# Nanobody mutations against large ribosomal subunit protein uL23

Target, uL23 from Boreoeutheria: MAPKAKKEAPAPPKAEAKAKALKAKKAVLKGVHSHKKKEDPRNKLDHYAIIKFPLTTESAVKKIEDNNTLVFIVDVKASKHQIKQAVKKLYDIDVAKVNTLIRPDREKKACVRLAPDYNALDVANKTGII

Starting nanobody, numbered sequentially along the chain: EVQLVESGGGLVRAGGSLRLSCAASLRSSSLRISSWGWFRQDPGKEREFVAAIWVSDGSTSYPDSVKGRFTISKDNARNAVYLQMNNLKPEDTAVYYCAVLALDTRRHRMLAYWGQGTQVTVSS

Modelled complex:
């Protein structure tokens, strides 16, 4: 039975709205709270499932050259922490910072700044991004 | 190792259509294609993103410059990707490159591979 549809849903409107918003956010973060409760919420996105494709647009190449930053299209459900871990693993580098931008059409872009001892242009050449 | 071969480029009048194809040959059992991409580049200019498709769920991405006119699709059985280009404009003239993002499942490393490119020329 869906316990979320249980009896206590009609609490005060403000508390109910907050509870609904929090529940939706948790579902997005986990990819789903296991509607059967059999799914482990820590069944994370595989690292390769997080990275959709590296971008080599004019602005992305500028970030590689000027800001030590790689740009990726990523899964809209991916958190900054998940993106950081995926890039560290799949590109064998350390990451200083991840910034994300979500477009209205459900595209998520991640700007991944590498740690100072890694050079984004070198990594891009070695991995075929450029 | 992934080898990519593009085809379908050529000369077309503005307003016309072309369909690009790209076939992949994987030379290692540990490699798996994670996603496909199409990029284009004019001489002396930087490479431009055109389309991507994610193999696991078929989701796609396009820049505004081609959205609504271009469609990427895949055929997993043939290890191939396609780009249907409609309502072509002179500014779509470029060399078009097929690309894959491949996962080495043994080492969990991601590598990008590129085709040699196919010329698309759109005349007014």

All structures and mutational effects described here are computational predictions, not measurements.

## Trial 1: S34G and S35I

The CDR1 mutations S34G and S35I together rank far lower than the starting design, which remains the baseline. Binder Ser34 only grazes target Tyr48 and Ile51, whereas Ser35 hydrogen-bonds to the backbone of target Lys52 and rests against Phe53. The variant cannot be placed reliably on the target. Isoleucine lacks serine's hydroxyl and glycine may loosen the loop, so either could be responsible.

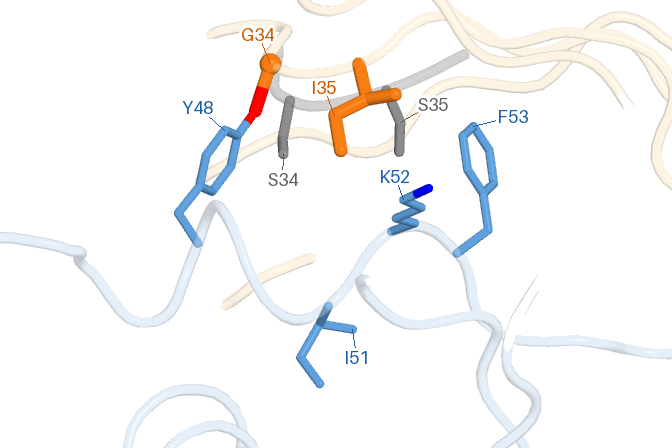
S34G and S35I beside target Tyr48, Ile51, Lys52 and Phe53, with old side chains gray, new ones orange and target residues blue. In every panel, a dashed line is a polar contact in that particular model; the text goes by what most predictions agree on, which may be fewer bonds.

## Trial 2: L101D and A112V

Combining L101D and A112V in CDR3 is predicted to be severely damaging, and both are dropped. In the baseline, binder Leu101 lies against target Phe53 and Pro54, while Ala112 contacts Gly128 and makes a backbone hydrogen bond with Thr127. No dependable binding mode emerges for the variant. A charge on this hydrophobic patch is plausibly costly, but the trial does not separate the mutations.

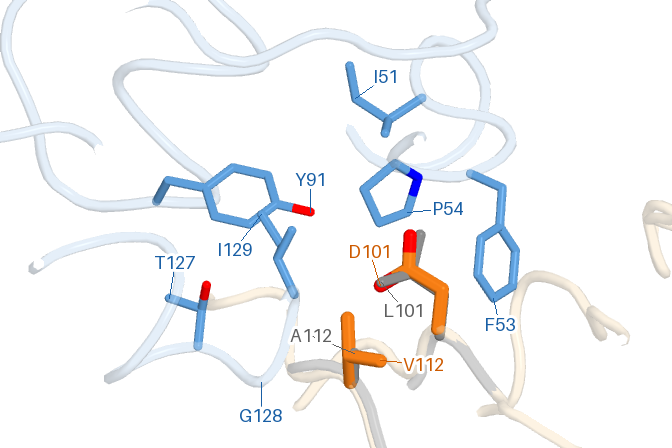
L101D and A112V, laid onto the earlier pose, near target Phe53, Pro54, Thr127 and Gly128.

## Trial 3: S34N

S34N is predicted to strengthen binding and enters the baseline. Binder Ser34 makes only marginal contact with target Tyr48 and Ile51, but Asn34 hydrogen-bonds to the Ile51 backbone. The longer amide side chain probably reaches a polar group that serine cannot, adding an anchor beside that of binder Ser35.

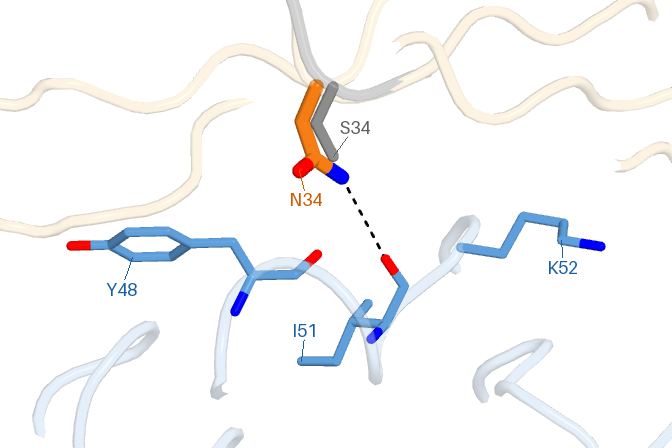
S34N with target Tyr48, Ile51 and Lys52.

## Trial 4: G37T

G37T, in CDR1, scores far below the baseline and is discarded. Glycine and threonine both just brush target Phe53, but the surroundings change. Binder Phe39 and Ala99 lose Phe53, while binder Phe49 and Ala52 gain it. Phe49 also leaves target Ile73, and binder Ser61 finds a hydrogen bond to target Glu107. The added side chain may disturb the pocket that receives Phe53.

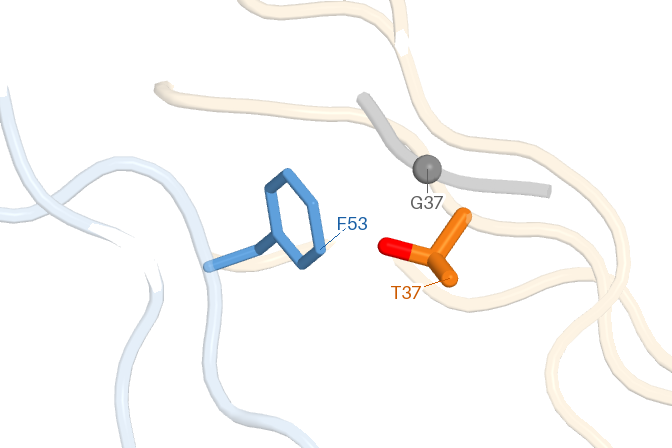
G37T with target Phe53.

## Trial 5: W54F and A112V

With W54F in CDR2 and A112V in CDR3, the design is predicted to bind more tightly and becomes the baseline. Binder Phe54 retains tryptophan's contacts with target Ala49, Ile51 and Lys52, but gives up Ile50, Asp75 and a hydrogen bond to the Ile51 backbone.

Binder Val112 keeps the Thr127 backbone bond and Gly128 contact, and additionally reaches target Phe53, Pro54 and Ile129. Binder Met110 gains target Ile51, while binder Asp57 comes near the similarly charged target Asp75. Fuller hydrophobic burial by valine is a plausible benefit, though neither mutation is tested alone.

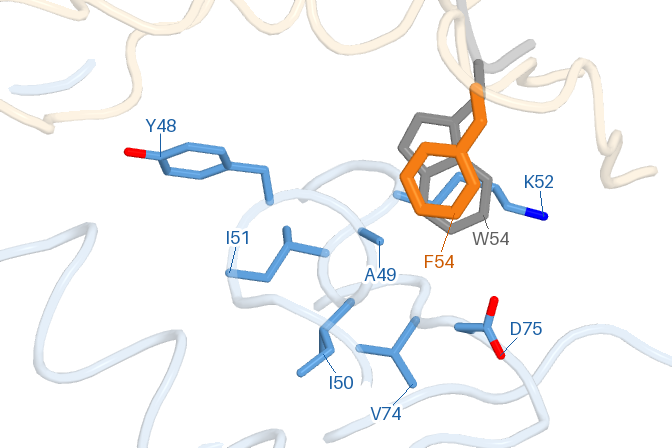
W54F with target Ala49, Ile50, Ile51, Lys52 and Asp75.

## Trial 6: L103Q

The CDR3 mutation L103Q is predicted to weaken binding and is not kept. Binder Leu103 sits against target Tyr48; glutamine preserves that contact and adds a hydrogen bond. However, binder His108 loses its own bond to Tyr48, and binder Met110 trades target Ile51 for Tyr48. The new bond seems merely to replace an existing one, at the cost of a nonpolar side chain.

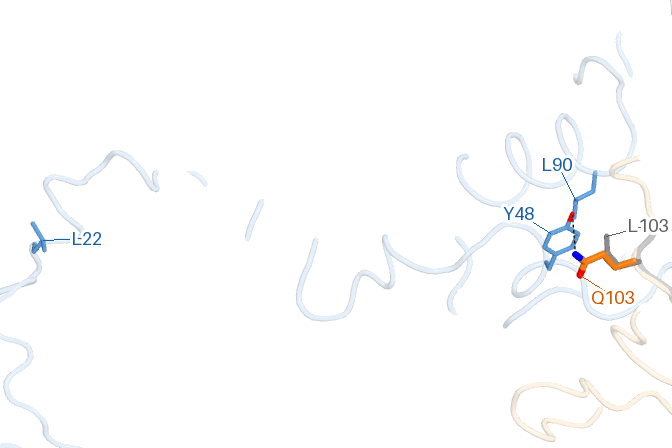
L103Q with target Leu22, Tyr48 and Leu90.

## Trial 7: N34L and H108Y

N34L and H108Y together rank lower, leaving the baseline unchanged. Binder Leu34 contacts target Tyr48 but cannot make asparagine's bond to the Ile51 backbone. In CDR3, Tyr108 replaces histidine's hydrogen bond to Tyr48 with one to target His47, and lies against His47, Tyr48, Lys89 and Leu90.

The nanobody also repositions: its Asp57 gains a salt bridge with target Lys52, but its Phe49 leaves target Leu55 and Ile73. These losses may outweigh the new contacts, and neither mutation can be singled out.

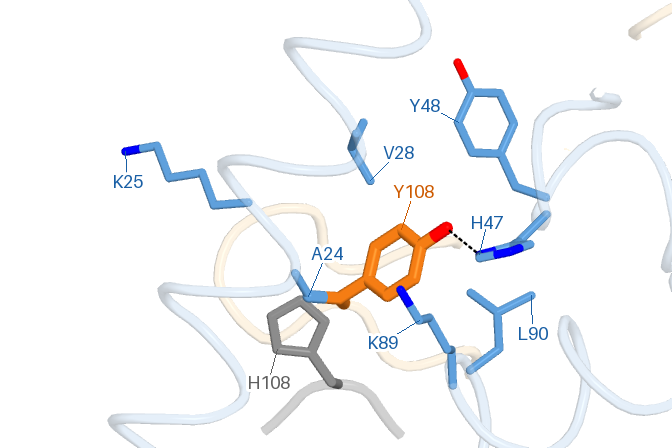
H108Y with target His47, Tyr48, Lys89 and Leu90.

## Trial 8: R106T

R106T is predicted to be tolerated, with no clear gain, so the baseline keeps arginine. Neither side chain at this CDR3 position engages the target consistently, which probably explains why removing the charge matters little.

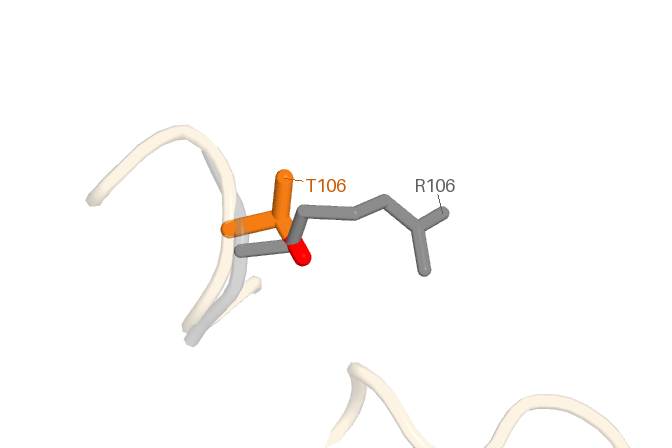
R106T, with the old binder laid onto the new pose and no target residue near enough to draw.

## Trial 9: L101I

L101I ranks far lower than the baseline and is rejected. Binder Leu101 covers target Phe53 and Pro54, whereas the isoleucine variant has no reliable placement. The two side chains match in size and are both hydrophobic, which suggests that shape matters here: isoleucine branches closer to the backbone and may not fit.

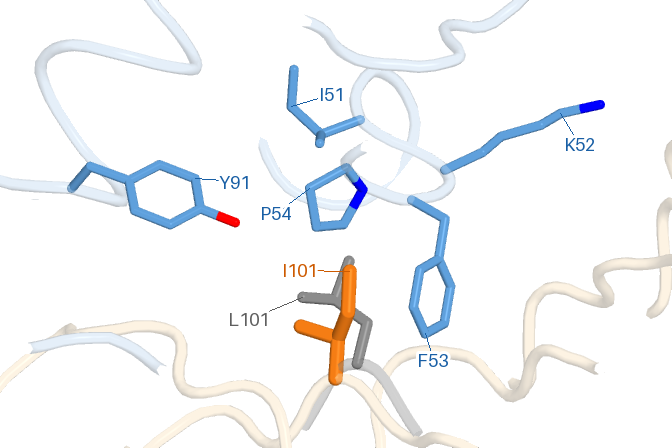
L101I with target Ile51, Lys52, Phe53, Pro54 and Tyr91.

## Trial 10: F54G and L111D

The pair F54G and L111D scores about level with the baseline and is not adopted. Binder Phe54 contacts target Ala49, Ile51 and Lys52, while glycine only skims Lys52. In CDR3, Asp111 touches target Thr127 as leucine does.

The nanobody settles differently, with its Ser61 bonding to target Glu107 and its Met110 exchanging target Ile51 and Tyr91 for Tyr48. The ring at position 54 appears dispensable in this combination, although the repositioning or Asp111 could be compensating.

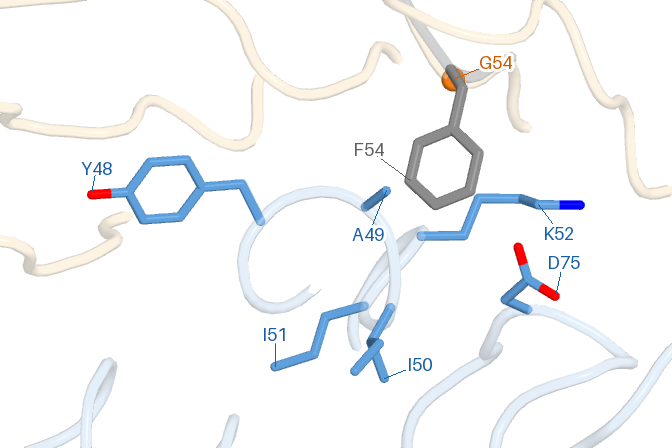
F54G with target Ala49, Ile51, Lys52 and Asp75.

## Trial 11: F54I

The F54I variant is predicted to bind more weakly, and phenylalanine stays. Binder Ile54 keeps target Ala49 and Lys52 but loses Ile51. Binder Met110 also loses Ile51, and binder His108 its bond to target Tyr48. New links, from binder Asn34 to the Tyr48 backbone and from binder Lys67 to target Glu107, apparently do not compensate. Lost contact alone is a poor explanation, since the glycine variant gives up more without a penalty.

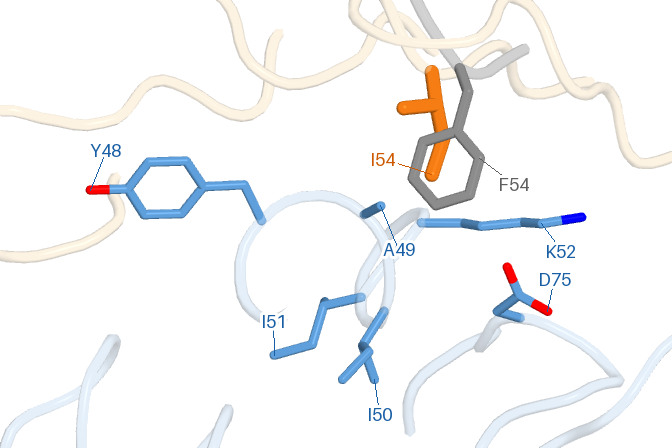
F54I with target Tyr48, Ala49, Ile51 and Lys52.

## Trial 12: M110I

M110I, in CDR3, scores below the baseline and is set aside. Binder Met110 contacts target Ile51, Leu90 and Tyr91 and forms a backbone hydrogen bond with Leu90. Isoleucine keeps the Leu90 and Tyr91 contacts but loses Ile51 and the backbone bond, and binder His108 no longer bonds to target Tyr48. A shorter, branched side chain may hold this loop less favorably than flexible methionine.

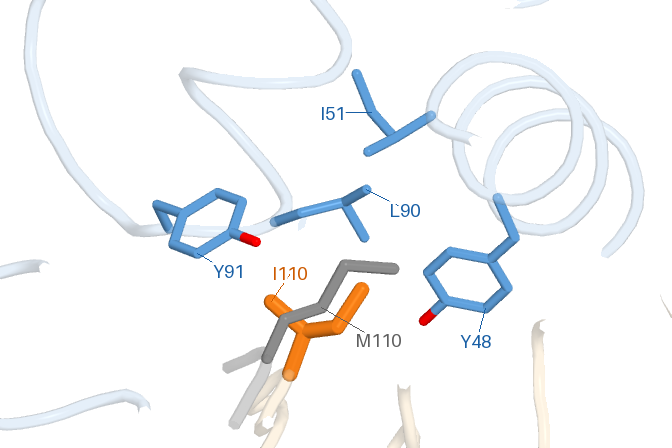
M110I with target Tyr48, Ile51, Leu90 and Tyr91.

## Trial 13: L101Y and A102V

Introducing L101Y and A102V is predicted to weaken binding sharply, so neither is carried forward. Binder Tyr101 retains leucine's contacts with target Phe53 and Pro54, adds Ile51 and Lys52, and hydrogen-bonds to Tyr91. Position 102 has no persistent target contact as alanine or valine. Meanwhile, binder His108 loses its bond to target Tyr48, and binder Met110 leaves Ile51. The larger ring may crowd its neighbors, though Val102 could also distort the loop.

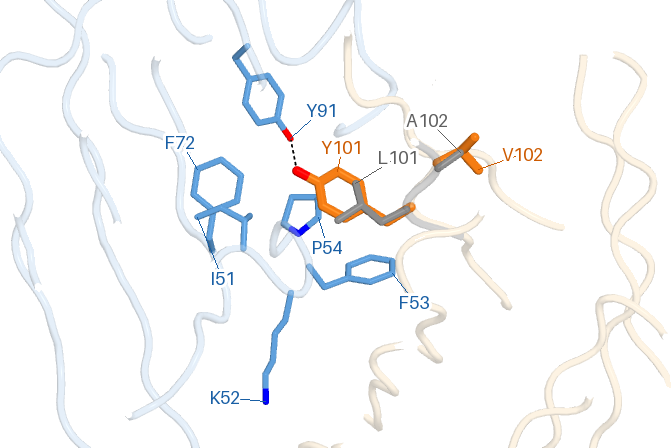
L101Y and A102V with target Ile51, Lys52, Phe53, Pro54 and Tyr91.

## Trial 14: T60P

T60P, in CDR2, is predicted to be advantageous and joins the baseline. Threonine and proline both make only slight contact with target Lys52. Nearby, however, binder Ser59 gains a backbone hydrogen bond to Lys52, binder Phe54 reaches target Asp75, and binder Ser35 contacts target Phe53. Proline restricts the backbone, so it may act indirectly by holding CDR2 in a favorable shape.

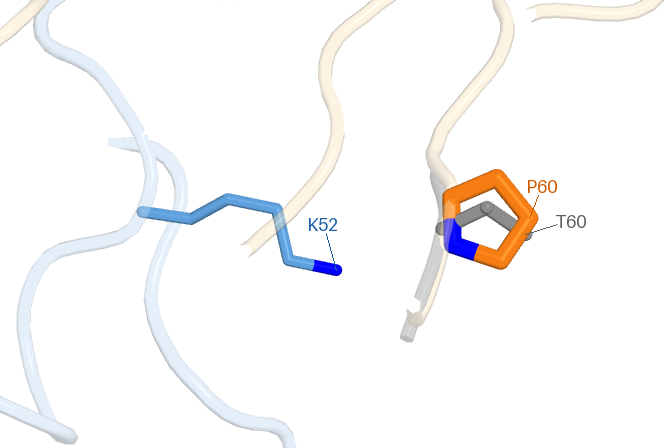
T60P with target Lys52.

## Trial 15: S35D

S35D scores far below the baseline and is discarded. Binder Ser35 bonds to the backbone of target Lys52 and touches Phe53; with aspartate, the complex cannot be modelled reliably. The site probably needs a small, neutral hydrogen-bonding side chain, which would also fit the result with isoleucine in trial 1.

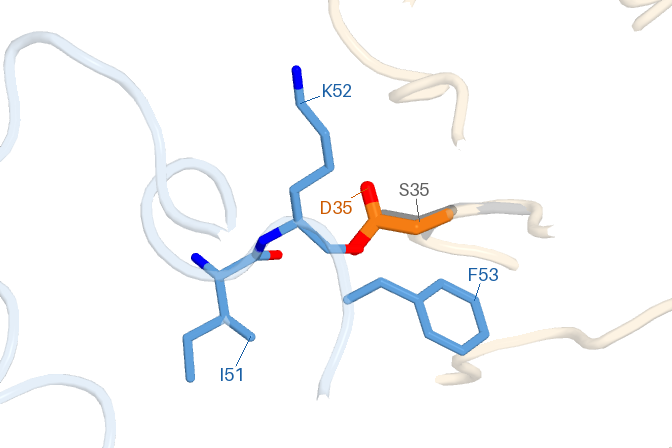
S35D, laid onto the earlier pose, with target Ile51, Lys52 and Phe53.

## Trial 16: F54D

F54D is predicted to be strongly damaging, and the baseline stands. Binder Phe54 lies against target Ala49, Ile51, Lys52 and Asp75, whereas aspartate only grazes Tyr48 and Ala49. Binder Ser35 loses target Phe53, and binder Ala52 and Ser59 each lose an interaction with Lys52. Because glycine is tolerated in trial 10, the penalty may come from placing a negative charge on a partly nonpolar surface near target Asp75.

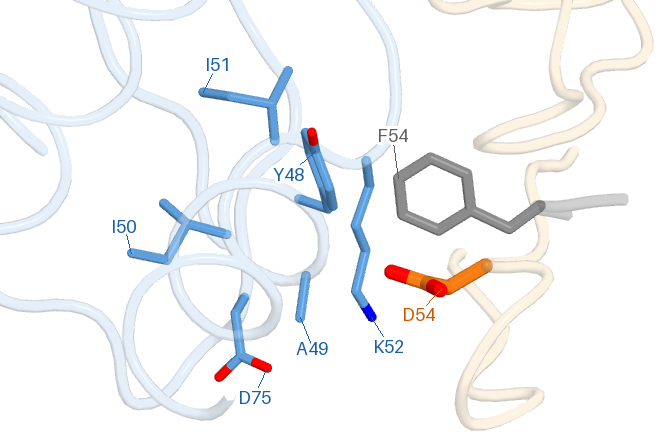
F54D with target Tyr48, Ala49, Ile51, Lys52 and Asp75.

## Trial 17: L101D

On its own, L101D ranks far lower and is rejected. Binder Asp101 still touches target Phe53 and gains a hydrogen bond to Tyr91, but loses leucine's contact with Pro54. Binder Ser35 and Phe54 also leave target Phe53 and Asp75, respectively. One hydrogen bond probably cannot pay for burying a charge, suggesting that L101D also drives the loss in trial 2.

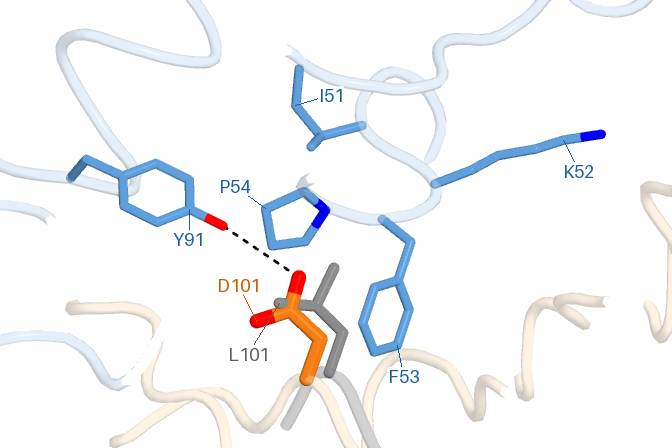
L101D with target Phe53, Pro54 and Tyr91.

## Final design

The best design is that of trial 14, carrying S34N, W54F, T60P and A112V. It ranks far higher than the starting nanobody, and its interface is predicted with confidence.

Final sequence: EVQLVESGGGLVRAGGSLRLSCAASLRSSSLRINSWGWFRQDPGKEREFVAAIFVSDGSPSYPDSVKGRFTISKDNARNAVYLQMNNLKPEDTAVYYCAVLALDTRRHRMLVYWGQGTQVTVSS

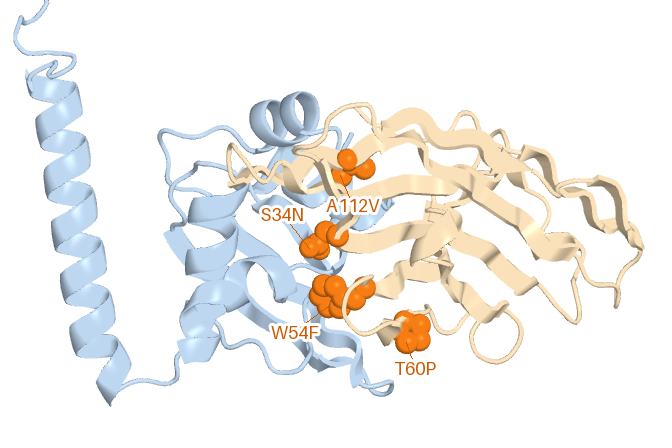
The final complex, with the target pale blue, the binder pale orange and side chains that differ from the start as orange spheres.

## What the predictions favor

The predictions favor a close hydrophobic fit around target Phe53 and Pro54, supplied by binder Phe39, Ala99, Leu101 and Val112, with glycine at position 37. Leucine outperforms every replacement tried at 101. Beside this core, binder Asn34 and Ser35 provide neutral hydrogen bonds to the backbone of target Ile51 and Lys52. In CDR2, proline is favored at 60, and phenylalanine is preferred to isoleucine or aspartate at 54.

In CDR3, the predictions favor nonpolar Leu103 against target Tyr48 and flexible Met110 against target Leu90 and Tyr91. Backbone bonds from binder positions 110 and 112 to target Leu90 and Thr127 secure the loop. The salt bridge from binder Arg109 to target Asp92 and the contacts of binder Phe49 with target Leu55 and Ile73 complete the main interface, though neither binder residue is varied.

The changes to avoid are aspartate at binder positions 35, 54 and 101, and branching near the backbone at 37, 101 and 110. Extra contacts alone do not ensure tighter predicted binding, particularly when they displace existing ones.